Designing an antibody Fv against peptide deformylase

The target, peptide deformylase: MIKTLIPCYDALLHTKVQKCSYNLDRSKISYRLHENMYHYNGIGLSANQIGINERVFVMISDLDTQETITCFNPKILKYSKDTVVMEEGCLSYPDVYLDVSRPESVVVKYEDEGKKVHKVKLEGLAARVFQHEYDHMEGIDFSQRANVAINTSKELTLN

The starting Fv, numbered sequentially along each chain (residues marked VH or VL are the binder's, all others the target's): VH: EVQLVESGGGLVQPGRSLRLSCAASGFTYSSPEDHWARQVPGKGLEWVSGIDISIRLIEYADSVKGRFAMSRDNAKNSLYLEMNSLRTEDTALYYCAKTLRYDEDDDDLTISVWGQGTTVTVSS VL: DIQMTQSPSSLSASVGDRVTITCRASQSIEDQLSWYQQKPGKAPKLLINSASNLQSGVPPWFSGSGSGTDFTLTISSLQPEDFATYYCQQNFESDWTFGQGTKVEIK

Predicted structure:
Amino acid sequence: MIKTLIPCYDALLHTKVQKCSYNLDRSKISYRLHENMYHYNGIGLSANQIGINERVFVMISDLDTQETITCFNPKILKYSKDTVVMEEGCLSYPDVYLDVSRPESVVVKYEDEGKKVHKVKLEGLAARVFQHEYDHMEGIDFSQRANVAINTSKELTLN
Amino acid sequence: EVQLVESGGGLVQPGRSLRLSCAASGFTYSSPEDHWARQVPGKGLEWVSGIDISIRLIEYADSVKGRFAMSRDNAKNSLYLEMNSLRTEDTALYYCAKTLRYDEDDDDLTISVWGQGTTVTVSS
Amino acid sequence: DIQMTQSPSSLSASVGDRVTITCRASQSIEDQLSWYQQKPGKAPKLLINSASNLQSGVPPWFSGSGSGTDFTLTISSLQPEDFATYYCQQNFESDWTFGQGTKVEIK
Repeated sequence: MIKTLIPCYDALLHTKVQKCSYNLDRSKISYRLHENMYHYNGIGLSANQIGINERVFVMISDLDTQETITCFNPKILKYSKDTVVMEEGCLSYPDVYLDVSRPESVVVKYEDEGKKVHKVKLEGLAARVFQHEYDHMEGIDFSQRANVAINTSKELTLN
Repeated sequence: EVQLVESGGGLVQPGRSLRLSCAASGFTYSSPEDHWARQVPGKGLEWVSGIDISIRLIEYADSVKGRFAMSRDNAKNSLYLEMNSLRTEDTALYYCAKTLRYDEDDDDLTISVWGQGTTVTVSS
Repeated sequence: DIQMTQSPSSLSASVGDRVTITCRASQSIEDQLSWYQQKPGKAPKLLINSASNLQSGVPPWFSGSGSGTDFTLTISSLQPEDFATYYCQQNFESDWTFGQGTKVEIK
């Protein structure tokens, strides 16, 4: 079922999301995240962006293979010291693209659909997408991370 | 009971090398992170390097990168720090250390177990 | 590097006093802050991880609070065994850093 994206000013997008409900149907929410991510032509989508208050997101983990992962209860354990600037967009901010400086790599932990815990070092695009979607779980949007040179609040105030 | 015992410290001249060892006992293999830290007398603590064998990651502080090499021998349950091109500012008490035991609800990489340390003195 | 600044550098206190030590990070480290106790001639001992999580076997008169850049270690009723140097440490960034330490001395 395709959902309407929550407006960028909605409190659900600016509040830290708590750990997933104990009895959450993980296969069902993963399916819904996938179908909405593909519908909106995104490379990542967090549950709160479609009105679901659960600590989970989906992301494309490899652009060449189109492999995806669904990350339940994600946590970034460690950030690299070195940073890289990349252009980011966000499905909740249509037609807004900002240059954002973020750590080049991260060590992360997440659960899969079967509640199995994974620990992995992510680099490059995967590290970038994970950090972007993780920020949604923390109630942080990419404008708060954006480089001062091009990411004024005027660009985020749409008519 | 977990224990870490460092060895291999001593007095050396600048530019020389030392190899520190750390023997670990009482640990299970479920705690994959090991670290070296040091303490200069009259100064605070400084992280030196860390290894996470589960993801094949080794990291170094900028002050030692390129000069120090950390390794782990699982069969001997031992950690090593090869210190090359030693400088007077490397003079310190060196600790080996391990992070918290990792489980499903513990996502912290905090150092929880420390050895008593081995002294390295780099002096002309 | 993330600079960790502790305050005060030292303090004098009496048994039973409430002691507060602060640690400030030069950038947000979320809750990735640990507190260590070190007595002379001994290795550091972990007291608190994740800013506020008291380690097993640590006395209940220790507590931690804070997030982002400002963190506090509180000793609600100082005991004779608590005279030591205390360090904060961030594990947010891969080049981990410690505060310079706070020496708690008997008055």

Every structure and outcome here comes from computer prediction rather than measurement.

1. Suppose we introduce VH Ile55Val/VL Glu30Arg, where the isoleucine rests on Val107 and the glutamate hydrogen-bonds to Tyr79. What happens to binding? It is predicted to weaken greatly. The valine shifts to Lys119 and Val120. The arginine keeps the hydrogen bond and pairs with Asp135, but lies near Arg145, where repulsion may cost it.

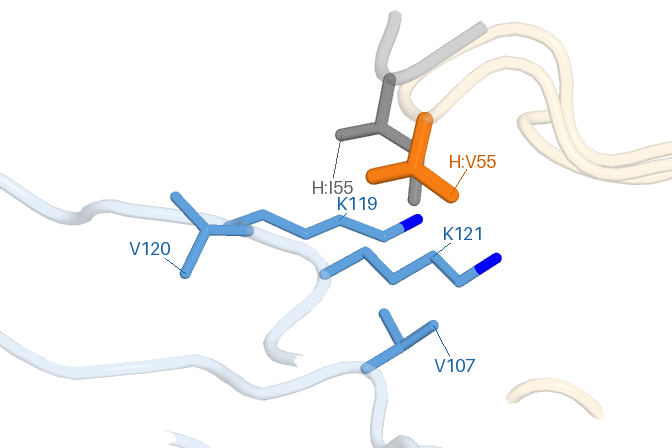
VH Ile55Val near Val107 and Lys119, with the old side chain gray, the new orange and target residues blue. The close-ups each come from a single predicted structure, whose polar contacts are dashed; the text counts only contacts that most of the models share.

2. Does VH Ile55Val/VL Asp95Glu raise, lower or preserve binding, given that the isoleucine touches Val107 and the aspartate pairs with Lys81? It lowers predicted binding sharply. No reliable docking emerges, so contacts cannot explain why such conservative changes cost so much.

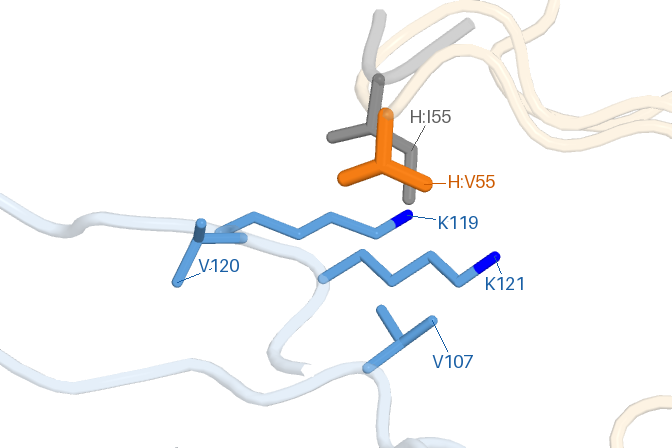
VH Ile55Val with Val107, Lys119, Val120 and Lys121.

3. Would we regret ordering VH Asp107Gln with VL Gln32Ile/Glu93Met/Ser94Tyr? The original residues meet, respectively, Lys75 and Lys109, the Leu77 backbone, Lys81, and the Tyr79 backbone. Probably, as predicted binding worsens. VL Tyr94 spreads across Lys78 to Ser80, but both backbone hydrogen bonds disappear and VH Gln107 disengages. Added bulk seems a poor substitute for those bonds.

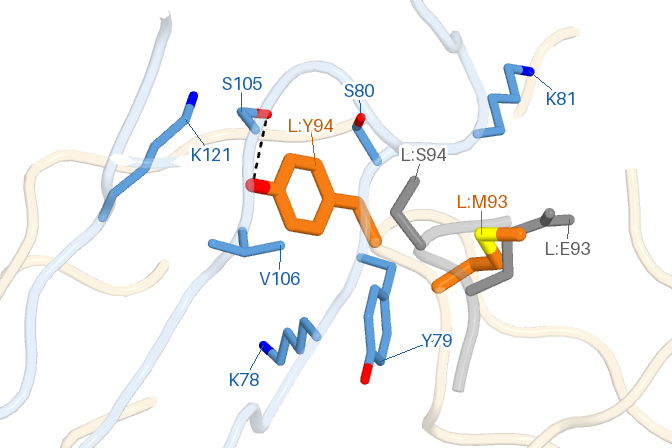
VL Ser94Tyr/Glu93Met along Lys78 to Lys81.

4. Suppose we make VH Ser54Glu/Leu57Ser/Asp105Tyr with VL Asp95Glu. The serine grazes Lys119, the leucine rests on Lys121, VH Asp105 skims Lys19 and Lys109, and VL Asp95 pairs with Lys81. What follows? Binding likely improves, and this becomes the working design. VH Glu54 forms a salt bridge with Lys119, while VH Tyr105 lies against Glu111 and Val117 and hydrogen-bonds to the Lys115 backbone. VL Glu95 retains Lys81, and VH Ser57 lets go. Longer side chains plausibly close gaps, though no mutation is isolated.

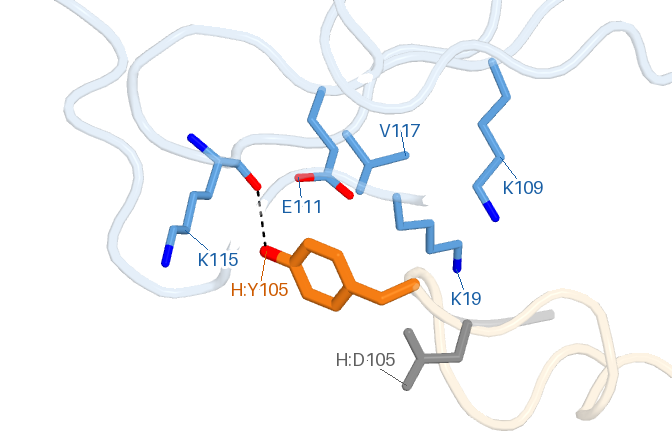
VH Asp105Tyr with Glu111, Lys115 and Val117.

5. Does VL Glu30Arg/Gln32Arg/Asn91Gly/Glu93Arg raise, lower or preserve binding? The first and third residues hydrogen-bond to Tyr79 and Lys78; the others only brush the target. Predicted binding plunges, and the Fv finds no dependable placement. So much added positive charge may be incompatible with a lysine-rich surface.

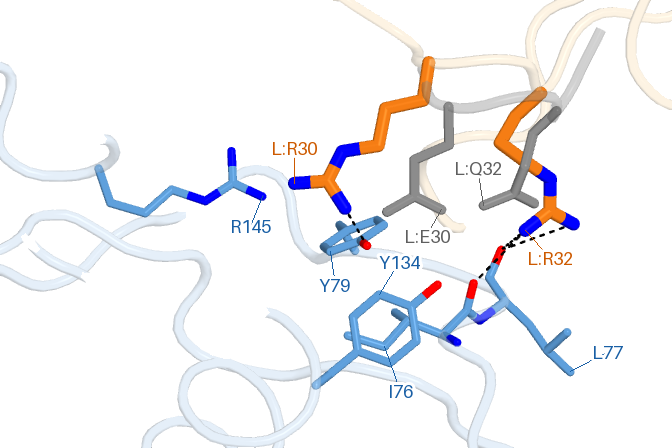
VL Glu30Arg/Gln32Arg near Ile76, Leu77 and Tyr79.

6. Would we regret VH Glu59Gln/Arg101Glu, when the glutamate hardly reaches Lys121 and the arginine sits near the like charges of Lys109 and Lys119? Probably, since modelled binding declines. Neither replacement makes a lasting contact, and VH Glu104 and VH Tyr105 lose backbone hydrogen bonds. Perhaps the arginine helps shape CDR-H3 despite the repulsion.

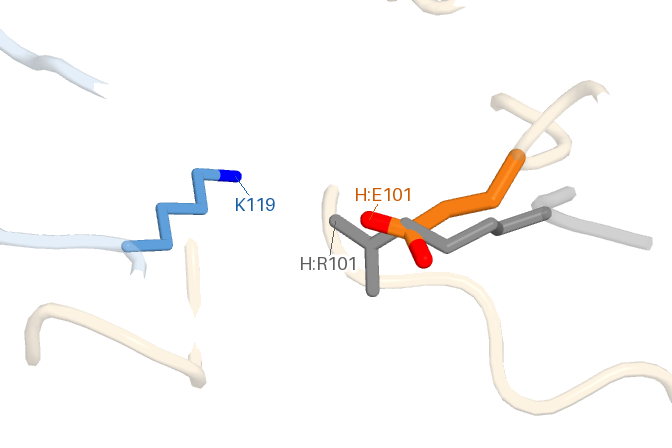
VH Arg101Glu with Lys119.

7. Suppose VH Ile55Arg/VL Asn91Phe replaces an isoleucine nestled against Val107, Lys119 and Val120, and an asparagine whose backbone bonds to Lys78. What happens? Binding is expected to weaken drastically, with no trustworthy pose. Arginine may fit badly in a greasy patch flanked by lysines, though the phenylalanine could also be responsible.

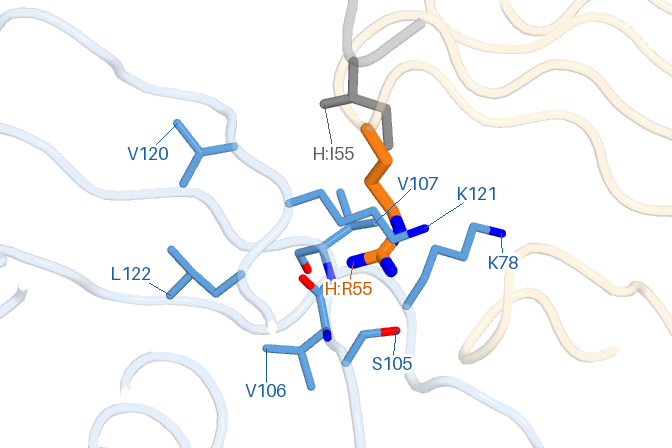
VH Ile55Arg, overlaid on the earlier design's pose, near Val107, Val120 and Lys121.

8. Does VL Ser94Thr/Trp96Tyr raise, lower or preserve binding? Both residues now skim Lys78, and the serine also skims Tyr79. It raises predicted binding, and we carry both forward. Both replacements press against Lys78, the tyrosine hydrogen-bonds to it, and the threonine pairs backbones with Tyr79. The gain probably reflects support for both the lysine's hydrocarbon stem and its polar groups.

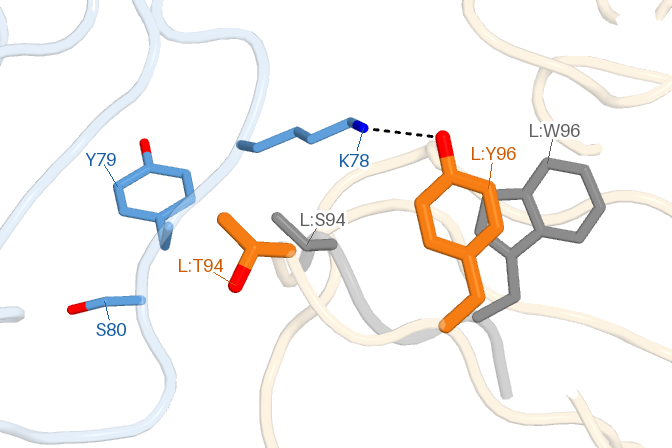
VL Ser94Thr/Trp96Tyr beside Lys78, Tyr79 and Ser80.

9. Would we regret VH Glu33Trp/Asp106Asn with VL Glu93Leu/Glu95Asp? The VH pair holds Lys78 and the Lys109 backbone, while the VL pair engages Lys81. Very likely, for predicted binding is far worse. The tryptophan touches Lys78 without a salt bridge, the asparagine detaches, the leucine turns to Lys78 and Tyr79, and the shorter aspartate scarcely reaches Lys81. Lost charge pairing is a plausible cause.

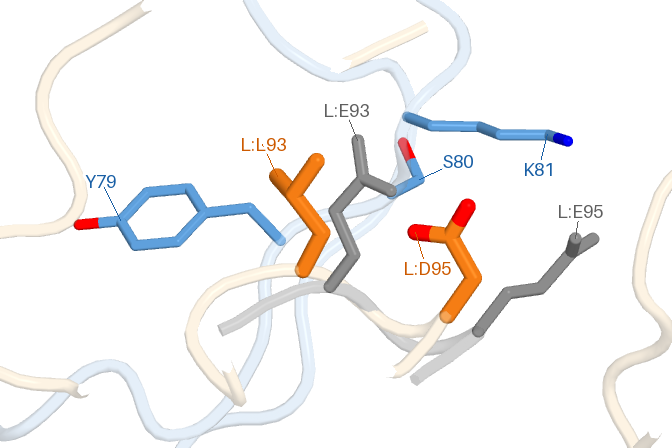
VL Glu93Leu/Glu95Asp beside Tyr79, Ser80 and Lys81.

10. Suppose we bring VH Ile55Val/VL Glu30Arg into the current working design, where the isoleucine covers Val107, Lys119 and Val120 and the glutamate bonds to Tyr79. What happens here? Binding likely improves, and both mutations stay. The valine adds Lys121. The arginine lies along Tyr79 and hydrogen-bonds to it and the Ile76 backbone, with no close approach to Arg145. VH Asp108 also gains a salt bridge to Lys109. The contrast with design 1 suggests that the intervening mutations change how this pair sits.

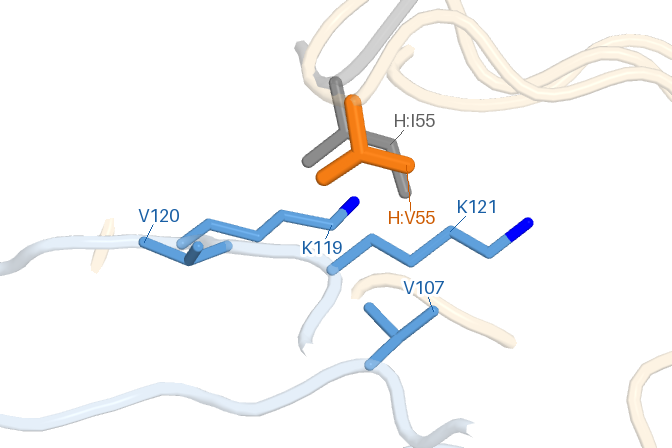
VH Ile55Val among Val107, Lys119, Val120 and Lys121.

11. Does VH Asp108Asn with VL Asn91Tyr/Phe92Leu/Glu95Gln raise, lower or preserve binding? The aspartate bridges Lys109 and Lys119, the asparagine brushes Leu77 and Lys78, the phenylalanine holds Tyr79, and the glutamate pairs with Lys81. Predicted binding drops. The leucine retains Tyr79 and the tyrosine adds little, but both new amides forfeit salt bridges, suggesting that charge matters here.

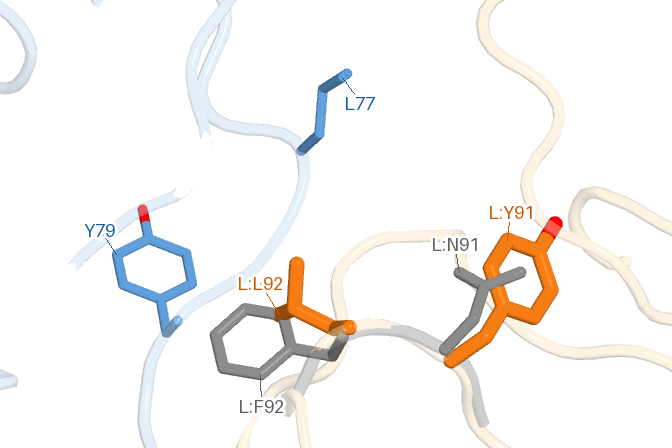
VL Phe92Leu/Asn91Tyr beside Leu77 and Tyr79.

12. Would we regret VH Glu33Gly/VL Asn91Asp, with the glutamate paired to Lys78 and the asparagine just grazing Leu77 and Lys78? Probably, because computed binding falls. Glycine gives up the salt bridge, the aspartate forms none, and VL Tyr96 loses its hydrogen bond to Lys78. An acid apparently helps only where it can reach a partner.

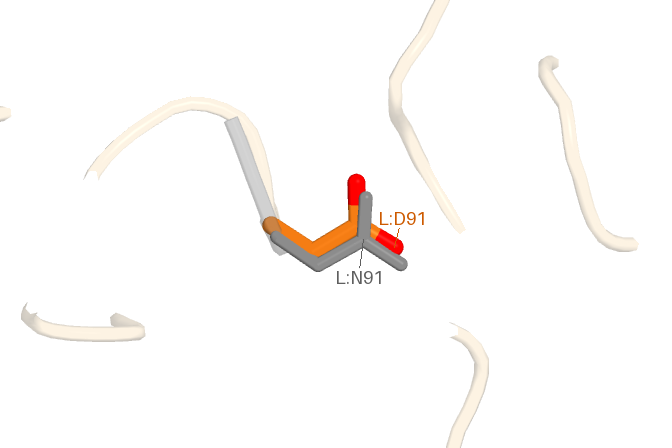
VL Asn91Asp, with no target residue near enough to draw.

13. Suppose we try VH Ser57Arg/Tyr105Arg with VL Thr94Ser/Tyr96Ile. The serine skims Lys121, the VH tyrosine holds Lys115 and Val117, and the VL pair cradles Lys78. What follows? Binding is predicted to weaken severely. VH Arg105 pairs with Glu111, but Lys78 loses its cradle and faces VH Arg57. Lost packing and added repulsion probably outweigh the new salt bridge.

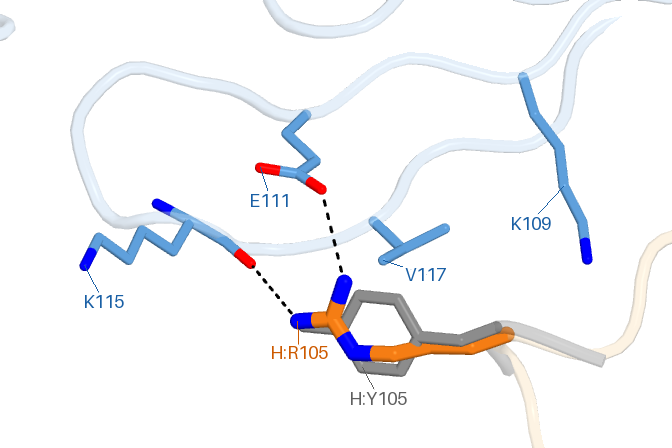
VH Tyr105Arg with Lys109, Glu111, Lys115 and Val117.

14. Does VH Asp52His/Ser57Leu raise, lower or preserve binding, when the aspartate pairs with Lys119 and the serine hardly touches Lys121? It lowers predicted binding greatly. The leucine regains its original contact with Lys121, while the histidine leans on Lys78. The missing Lys119 salt bridge is the likelier culprit.

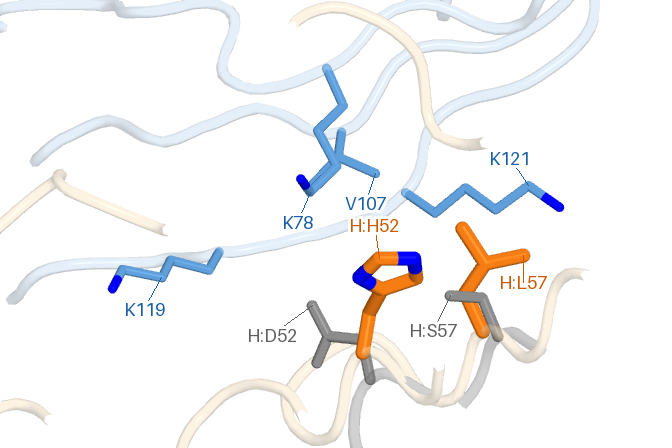
VH Asp52His/Ser57Leu among Lys78, Lys119 and Lys121.

15. Would we regret VH Pro32Lys/Asp108Leu with VL Phe92Ile/Thr94Glu? The proline grazes Lys119, the aspartate bridges Lys109 and Lys119, and the VL pair binds the Tyr79 backbone. Very likely, as modelled binding falls steeply. The backbone bonds survive and VL Glu94 pairs with Lys121, but the new lysine finds no partner and the leucine merely brushes Kys75's side of the site. Losing the aspartate's salt bridges may again matter.

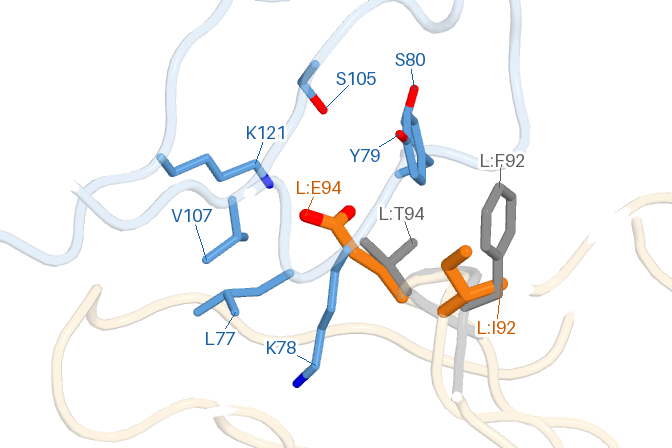
VL Thr94Glu/Phe92Ile near Lys78, Tyr79 and Lys121.

16. Suppose we introduce VL Arg30Glu/Gln32Leu/Phe92Arg/Tyr96Ile, whose present residues hydrogen-bond along Ile76 to Tyr79. What happens? Binding is expected to weaken a great deal. VL Arg92 keeps its hold on Tyr79, but the other positions lose their hydrogen bonds, which likely loosens the grip on this strand.

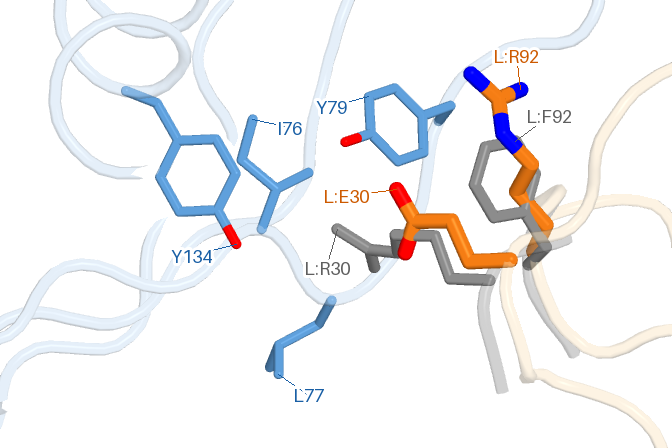
VL Phe92Arg/Arg30Glu beside Ile76, Leu77 and Tyr79.

17. Does VH Asp52Lys/Val55His raise, lower or preserve binding? The aspartate pairs with Lys119, and the valine covers Val107 and Lys119 to Lys121. Predicted binding falls sharply. The histidine bonds to the Lys119 backbone, but VH Lys52 confronts Lys78, and both it and VH Glu54 lack the former salt bridges to Lys119. Charge reversal probably disrupts this acidic cluster.

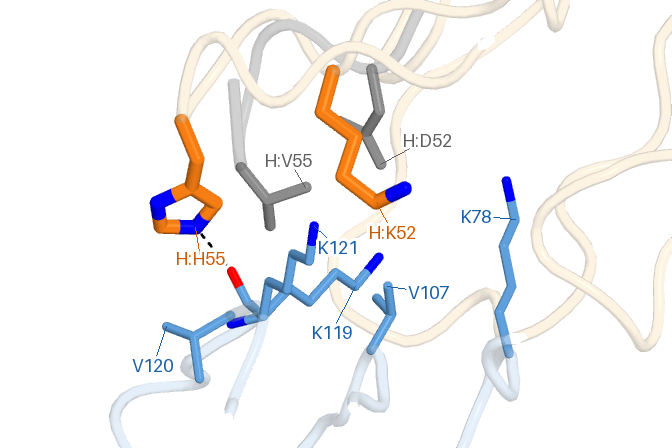
VH Val55His/Asp52Lys among Lys78, Val107, Lys119 and Val120.

The best is design 10, with a confidently modelled interface and predicted binding far above the start. It carries VH Ser54Glu/Ile55Val/Leu57Ser/Asp105Tyr and VL Glu30Arg/Ser94Thr/Asp95Glu/Trp96Tyr.

Its sequence: VH: EVQLVESGGGLVQPGRSLRLSCAASGFTYSSPEDHWARQVPGKGLEWVSGIDIEVRSIEYADSVKGRFAMSRDNAKNSLYLEMNSLRTEDTALYYCAKTLRYDEYDDDLTISVWGQGTTVTVSS VL: DIQMTQSPSSLSASVGDRVTITCRASQSIRDQLSWYQQKPGKAPKLLINSASNLQSGVPPWFSGSGSGTDFTLTISSLQPEDFATYYCQQNFETEYTFGQGTKVEIK

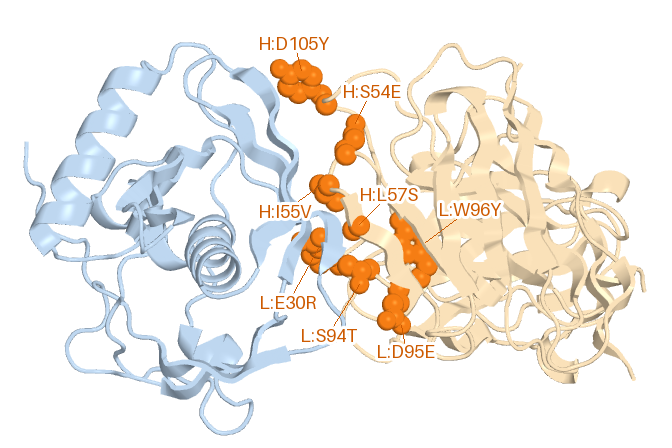
The final complex, target pale blue and binder pale orange, with side chains changed from the start as orange spheres.

What does this target want? The predictions favor acids that reach its lysines: VH Glu33 for Lys78, VH Asp52 and Glu54 for Lys119, VH Asp108 for Lys109 and Lys119, and VL Glu95 for Lys81. They favor a compact hydrophobe at VH 55 against Val107 and Val120, and tyrosine at VH 105 against Val117. Along Ile76 to Tyr79, they favor hydrogen bonds from VL Arg30, Gln32 and Tyr96, with backbone pairing from VL Phe92 and Thr94.

Since mutations always came in groups, individual preferences remain inferences. The predictions argue against neutralizing the paired acids, trading hydrogen bonds for bulk, or pointing new positive charges at the lysines. Even the arginine at VL 30 is favored only in the right surroundings.